Binder design against a DUF4279 domain-containing protein

A tryptophan closes the chain of the target, a DUF4279 domain-containing protein from Rhodobacterales, and lies at one edge of a site that also takes in a strand and a tyrosine-bearing helix. All structures and outcomes here are model predictions, with no experimental test behind them.

Target: MSNSAEYDSYAYFGVTSELLLADINTYFGIPGEERSWSIGDIRKLGPGGKYELSSWKMKSGLKPGLPLEDHLTALWRRMERIREKVCEIPDEMHGVIQCVGYFKSHRDVCALSAGHYITAAYYQLNIDFDLYFDDDFGHENEGMPYWKW

Starting minibinder: HSRSHVRITAEVELLPADDDADDDDPDGYVVRVTLRTADEEATREIPLDEAAAEMGIDPGELLDSLRRFVNTNRDISRRLAR

The two are predicted to dock like this:
């Protein structure tokens, strides 16, 4: 077991759309997972109101806190089963690969191989990274050089 | 978790390995990935056929998909600018 400072990290393939969630489910042949909702559903949290877009999600299937590298690898395997559908999503849908990382120190920032970025591009998707660090490292760029290729 | 937050963007480019490369030959291409934050960027290049092998994808298929990705991103930028 590594002495990783990474915790609660996760990744998912997310789709937003004005289509109903049921229509997105039908398009992929797979129902959206946890925290998926349909346009018009009543918000359960926050200020109330109705969702203005459907949100469909497919998670990596790994427990949160394992490295983002592993989450992405597992996610690609799950997405392979719907490969053609992901590569051809209609203009009414907007897809993204979302990575959320939690690190004890910016020196522990994720090490991702270049292949993950290229795999997302193959699926016609961008990867969006939201990385959070517990340490205070100011304006120094100490975390950026720790990318693995 | 609010001490600091970093967003990283990635740009993927498809470059010919040399000026004489056949447009349809995957062996003639290099994939360039650029990672950017607010203050810095880092760039790596990998031959397209090596990337395809690591992904388990046919190199010709990867070439076609990356061409579409680059073109689609340019079209989206134009639409959003309106």
């Amino acid at each position: 077991m590594s002495n990783s400072a990474e915790y609660d990290s996760y990744a998912y393939f997310g789709v937003t759309s004005e289509l109903l969630l049921a229509d997105i489910n039908t398009y992929f042949g797979i129902p959206g997972e946890e925290r998926s909702w349909s346009i018009g559903d009543i918000r359960k949290l926050g200020p109330g109101g109705k969702y203005e877009l459907s949100s469909w999600k497919m998670k990596s299937g790994l427990k949160p806190g394992l490295p983002l590298e592993d989450h992405l690898t597992a996610l690609w395997r799950r997405m392979e089963r719907i490969r053609e559908k992901v590569c051809e999503i209609p203009d009414e849908m907007h897809g993204v690969i979302q990575c959320v990382g939690y690190f004890k120190s910016h020196r522990d920032v994720c090490a991702l191989s270049a292949g993950h970025y290229i795999t997302a591009a193959y699926y016609q998707l961008n990867i969006d990274f939201d990385l959070y660090f517990d340490d205070d490292f100011g304006h120094e760029n100490e975390g950026m050089p720790y990318w693995k290729w | 978790h609010s001490r600091s937050h970093v967003r990283i963007t990635a740009e993927v480019e498809l470059l010919p390995a040399d000026d004489d490369a056949d447009d349809d030959d995957p062996d003639g291409y290099v994939v360039r990935v650029t990672l950017r934050t607010a203050d810095e960027e880092a760039t790596r290049e990998i031959p397209l056929d090596e990337a395809a092998a690591e992904m388990g994808i046919d190199p010709g298929e990867l070439l076609d998909s990356l061409r579409r990705f680059v073109n689609t991103n340019r079209d989206i930028s134009r639409r959003l600018a309106r």

The binder has 82 residues, and every target residue named below is numbered higher. The binder's first strand pairs with the target strand around L131, while its second strand and both helices gather around target I118 and Y122. Each variant is compared with the template, the best design so far, which changes only where stated.

Variant 1. Q: Would you expect M55->L with F69->H to destabilise the complex? A: Yes, it is likely destabilised. In the binder's first helix, M55 reaches I118, T119 and Y122, whereas the shorter leucine meets only G115 and I118. Histidine keeps the second-helix contacts of F69 with A121, Q124 and L125, so the lost reach at 55 is the likelier cause.

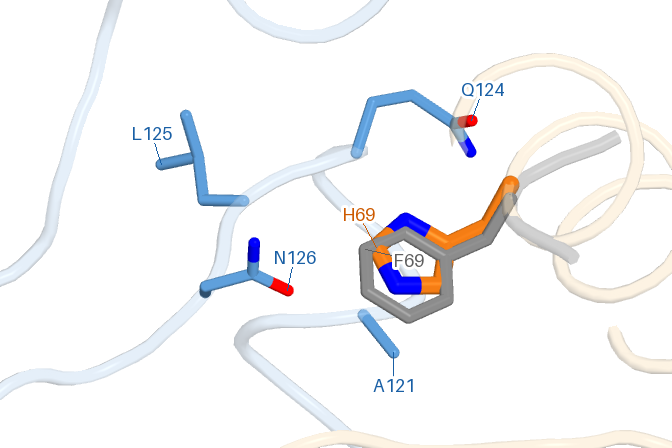
F69->H near target A121, Q124, L125 and N126, with the old side chain gray, the new one orange and target residues blue. Here and below, any dashes link polar atoms that lie close in one sampled model; a bond that most other predictions lack is treated as absent in the text.

Variant 2. Q: Briefly, what do L35->F and E61->L do to binding? A: They are predicted to impair it. On the second strand, phenylalanine keeps Y117 and W147 but trades W149 for Y146. On the second helix, leucine cannot make the hydrogen bond that E61 forms with Y122, and loses steady contact. The binder shifts, and either substitution could be responsible.

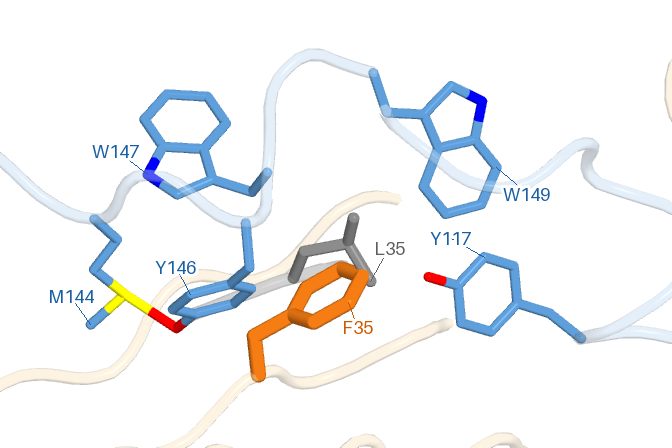
L35->F among target Y117, Y146, W147 and W149.

Variant 3. Q: Would L62->F with R68->E bind any differently from the template? A: Yes, more weakly in the model. Both sit in the second helix. Phenylalanine keeps the leucine's partners, I118 and Y122, but binder V31 and V33 lose I118, perhaps crowded by the ring. Glutamate gives up the arginine's contact with Q124 and cannot donate its hydrogen bond to the C87 backbone.

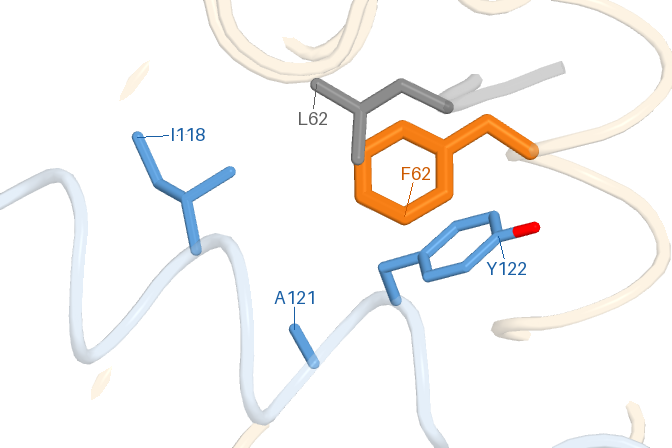
L62->F beside target I118 and Y122.

Variant 4. Q: Is R44->T with S65->I predicted to be better, worse or a tie? A: Far worse. Threonine on the third strand still touches W149, as arginine does. Isoleucine stays against Y122, but the backbone hydrogen bond from 65 to Q124 disappears, and binder R68 loses its contacts. A bulky, branched side chain may push the second helix away.

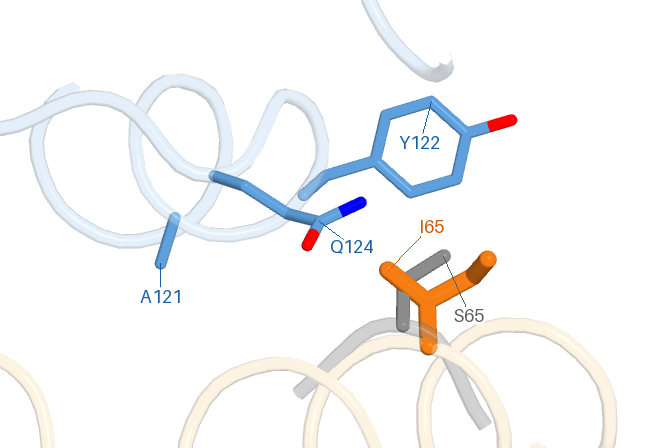
S65->I near target A121, Y122 and Q124.

Variant 5. Q: Can I order V33->I with S65->A without worrying about losing binding? A: On the predictions, yes: binding should improve. Isoleucine on the second strand keeps Y117, I118 and W149 and adds A114, plausibly filling hydrophobic space with its extra carbon. Alanine, small and suited to helices, preserves the serine's contacts with Y122 and Q124. This pair becomes the template.

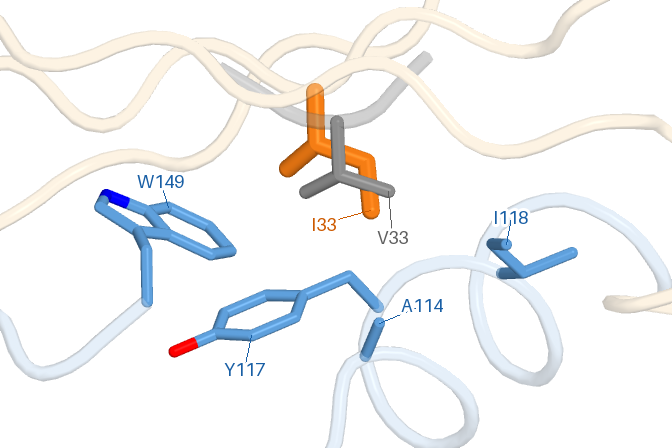
V33->I among target A114, Y117, I118 and W149.

Variant 6. Q: Would you expect E61->M with I76->H to destabilise the complex? A: Yes, that is the prediction. In this template E61 forms a salt bridge with R83 and a hydrogen bond with Y122, while uncharged methionine only grazes Y122. Position 76, further along the helix, has no steady contact either way, which points to the lost glutamate.

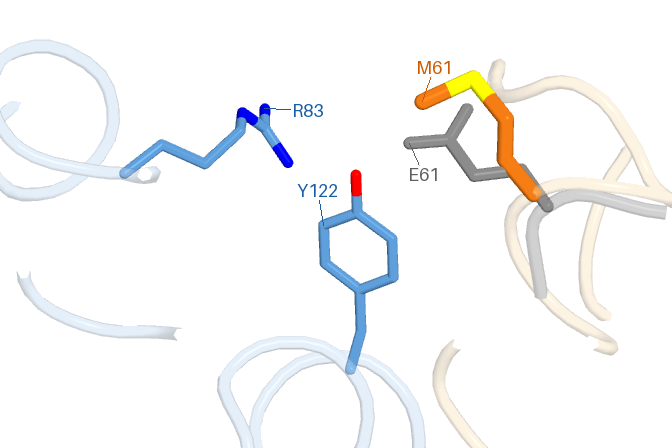
E61->M near target R83 and Y122.

Variant 7. Q: Briefly, how do A42->L, L62->V and I76->L affect binding? A: They are expected to impair it. A42, on the third strand, rests against W147 and W149, but leucine only brushes W147. Valine at 62 loses I118 and Y122, apparently too short, and binder E61 also lets go of Y122. Position 76 still lacks steady contact.

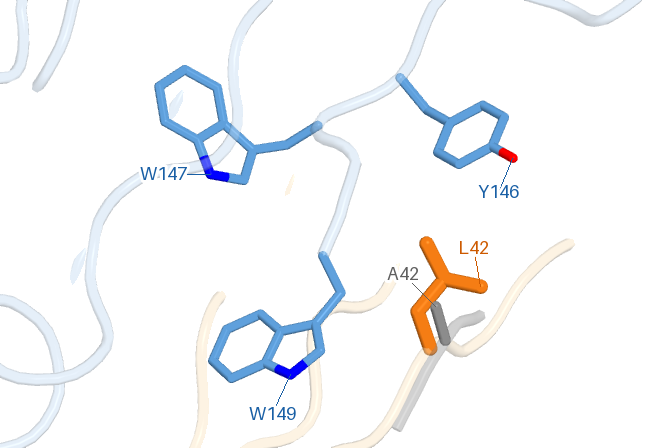
A42->L beside target W147 and W149.

Variant 8. Q: Would I8->K, V12->Y and A42->W together change binding? A: No, it is predicted to stay about the same. On the first strand, lysine keeps the backbone pairing with F129 and contact with Y146 and W147, but stops packing against F129. Tyrosine keeps A121 and adds a hydrogen bond to the Y117 backbone. Tryptophan loses the alanine's close fit against W147 and W149. Gains and losses may cancel.

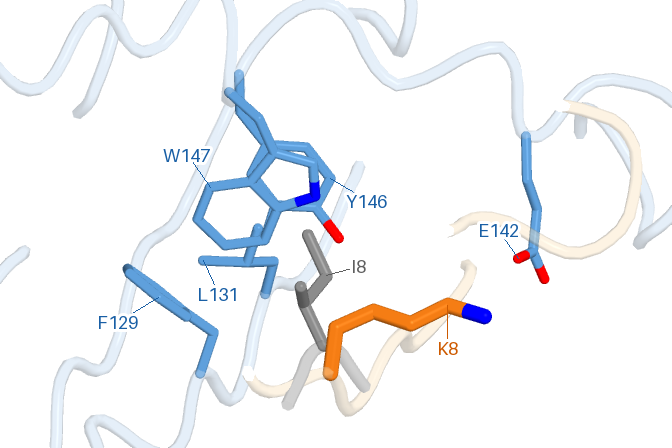
I8->K near target F129, Y146 and W147.

Variant 9. Q: Is V31->K with A51->I predicted to be better, worse or a tie? A: Far worse. V31 on the second strand and A51 on the first helix both touch I118 in the template. The variant cannot be placed reliably on the target, so its contacts are unknown. A charge and extra bulk beside this hydrophobic residue are both plausible causes.

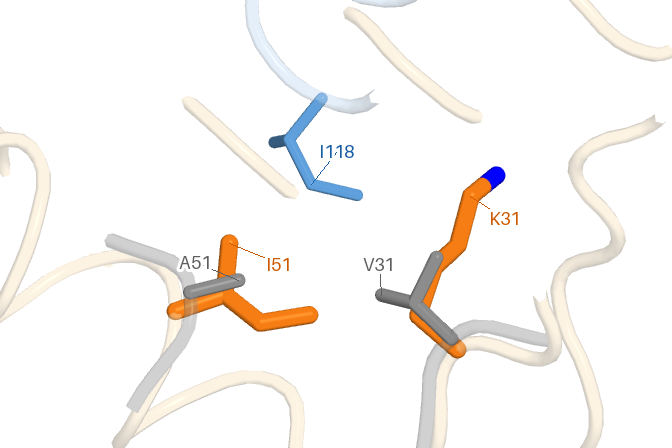
A51->I and V31->K around target I118.

Variant 10. Q: Can I order L66->E with R68->M without worrying about losing binding? A: No, predicted binding drops sharply. Leucine lies against A121, whereas glutamate merely skims Y122. Methionine loses the arginine's contact with Q124, and binder I33 parts from A114 and I118. A charge at this hydrophobic position probably disrupts packing, though the two substitutions are not separated.

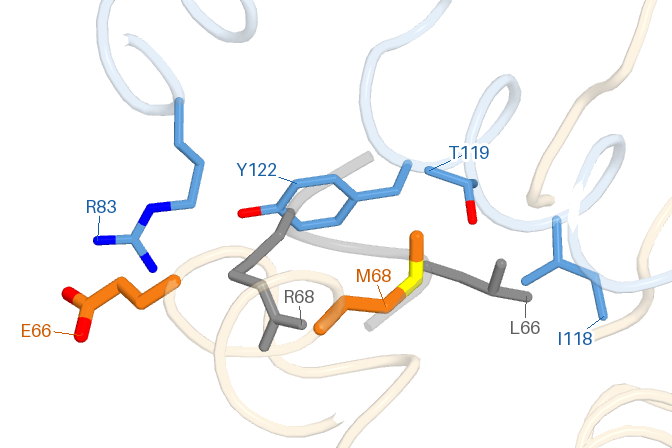
L66->E and R68->M near target I118, T119 and Y122, with the old binder laid onto the new pose.

Variant 11. Q: Would you expect R44->L, I57->F and L62->V to destabilise the complex? A: Yes, it is likely destabilised. Leucine at 44 keeps W149, and phenylalanine in the loop between the helices keeps Y122. Valine at 62 loses Y122 and scarcely reaches I118, while binder M55 loses Y122 too. As in variant 7, shortening L62 is the suspect.

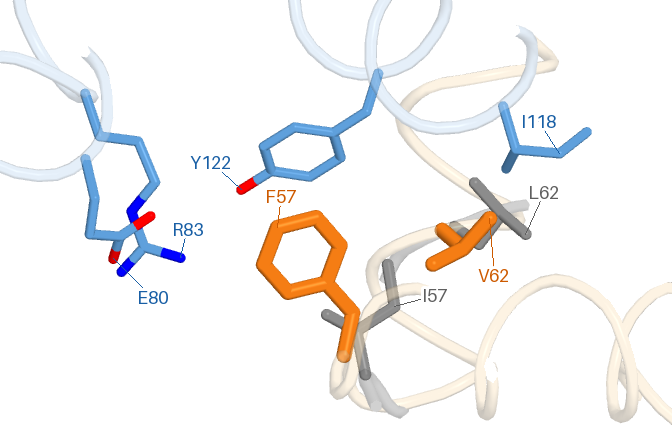
I57->F and L62->V near target I118 and Y122.

Variant 12. Q: Briefly, what do A10->S and F69->H do to binding? A: They are predicted to improve it. On the first strand, serine keeps Y117 and the backbone pairing with I127, and adds a hydrogen bond to that backbone. Histidine retains the ring's packing on A121, Q124 and L125, exchanging a backbone bond to Q124 for a hydrogen bond to N126. Polar groups seem to suit this strand edge, which also supports blaming M55->L in variant 1. Both substitutions join the template.

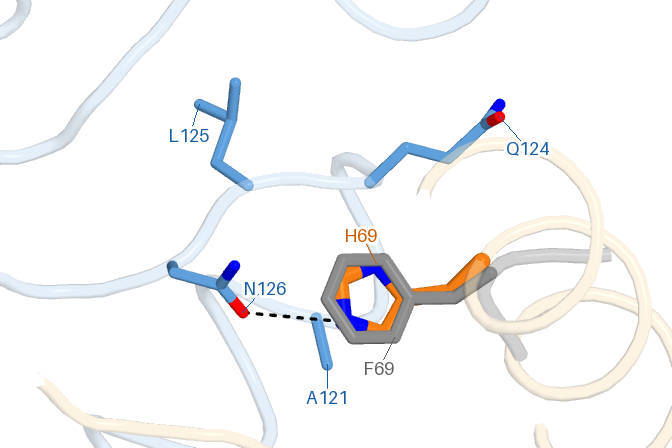
F69->H beside target A121, Q124, L125 and N126.

Variant 13. Q: Would R44->K with A51->S bind any differently from the template? A: No, essentially no differently in the model. Lysine, long and positive like arginine, still lies against W149. Serine is nearly as small as alanine and still touches I118.

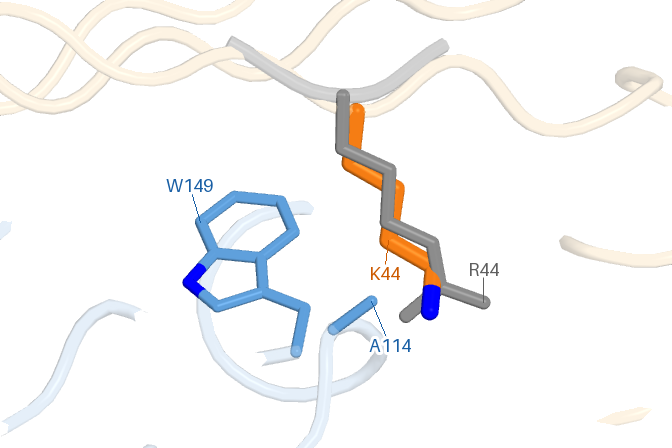
R44->K near target A114 and W149.

Variant 14. Q: Is T9->K with R79->M predicted to be better, worse or a tie? A: A tie. On the first strand, lysine forms a salt bridge with D128, which threonine hardly touches. Position 79, late in the second helix, only brushes D91 either way. The bridge brings no clear gain, perhaps because water competes for the charges.

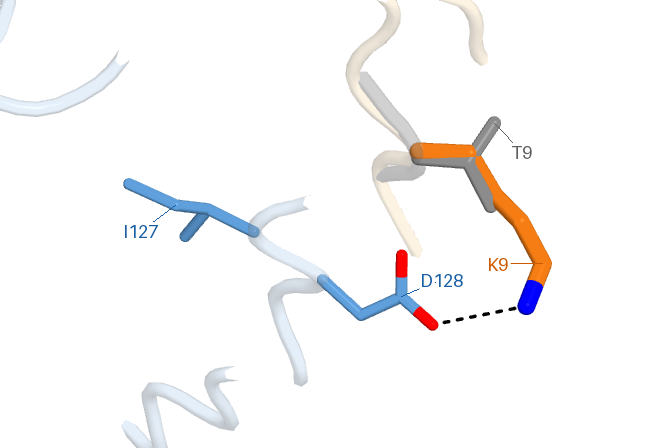
T9->K beside target I127 and D128.

Variant 15. Q: Can I order S4->G, A51->S and N73->Q without worrying about losing binding? A: On the predictions, yes: binding should improve. Glycine, at the start of the first strand, gives up the serine's contact with F137 but pairs backbone to backbone with D135 as well as F133. Glutamine in the second helix hydrogen-bonds to N126, which the shorter asparagine barely reaches. S51 keeps I118. Given variant 13, positions 4 and 73 are the likelier contributors. All three join the template.

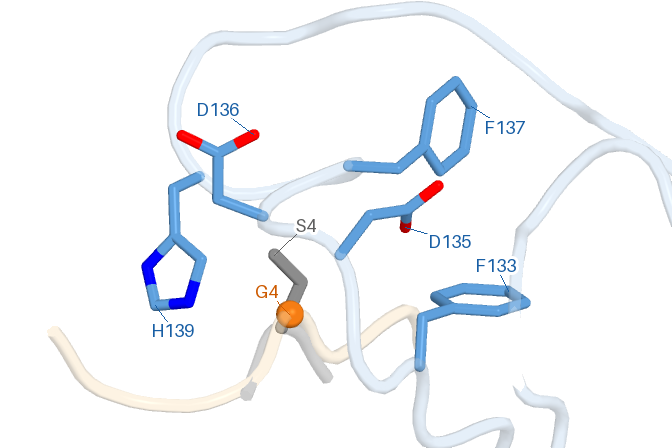
S4->G near target F133, D135 and F137.

Variant 16. Q: Would you expect V6->I, S10->D and E40->S to destabilise the complex? A: No, its stability likely stays the same. Isoleucine on the first strand adds Y146 to F133 and F137, and aspartate adds a hydrogen bond to N126. In a loop, serine bonds to the G143 backbone where glutamate simply rests against it. Binder G4 loses its bond to D135 and H69 loses L125, possibly offsetting these gains.

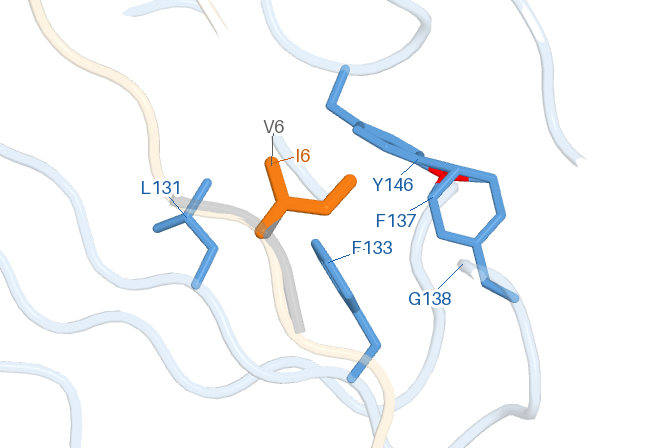
V6->I among target L131, F133, F137 and Y146.

Variant 17. Q: Briefly, how do S2->P and G4->A affect binding? A: No real effect is predicted. Proline in the opening loop lies against Y132, whereas serine only skims D136. Alanine gains packing on F133 and F137 but loses the glycine's backbone bond to D135, apparently an even trade.

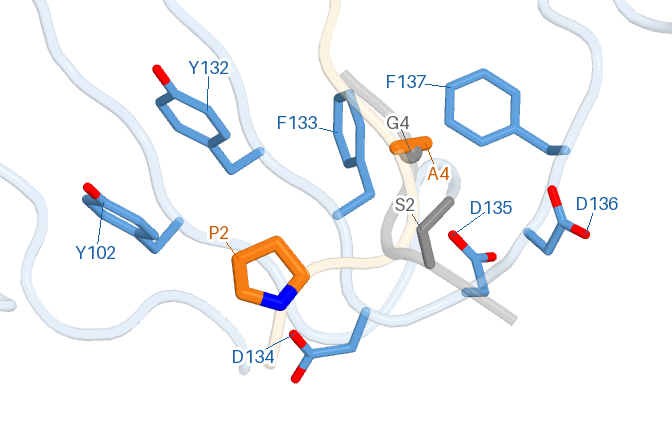
G4->A and S2->P near target Y132, F133, D135 and F137.

The best design is variant 15, predicted to bind far better than the start and with a confidently modelled interface. It carries S4->G, A10->S, V33->I, A51->S, S65->A, F69->H and N73->Q.

Final sequence: HSRGHVRITSEVELLPADDDADDDDPDGYVVRITLRTADEEATREIPLDESAAEMGIDPGELLDALRRHVNTQRDISRRLAR

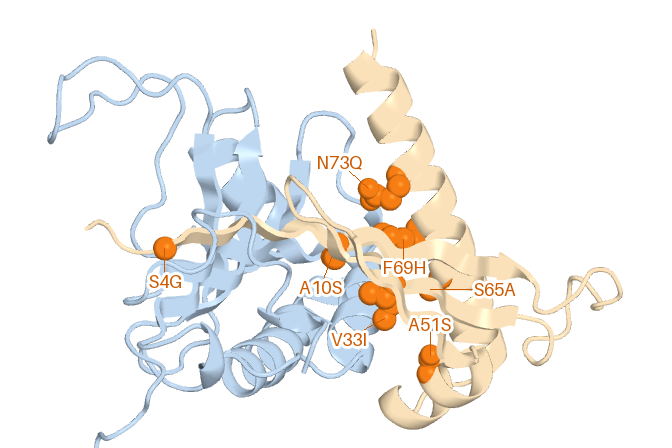
The final complex, with the target pale blue, the binder pale orange and side chains that differ from the start as orange spheres.

What does this target want? The predictions favor a binder strand whose positions 4, 6, 8 and 10 pair with the target backbone from I127 to D135, alongside a hydrophobic surface over target Y117, I118, A121 and Y122. That surface uses V31, I33, L35, the long M55, and leucines at 62 and 66, with small residues at 51 and 65. Around it, the predictions favor glutamate at 61 for target Y122, and hydrogen-bonding side chains such as S10, H69 and Q73 near the target's Q124 to I127 stretch. Since substitutions always come in groups, these individual preferences are inferences. The features to avoid appear to be charge at 31 or 66, bulk at 51 or 65, shortening 55, resizing 62, and replacing E61 or R68 with side chains that lose their contacts.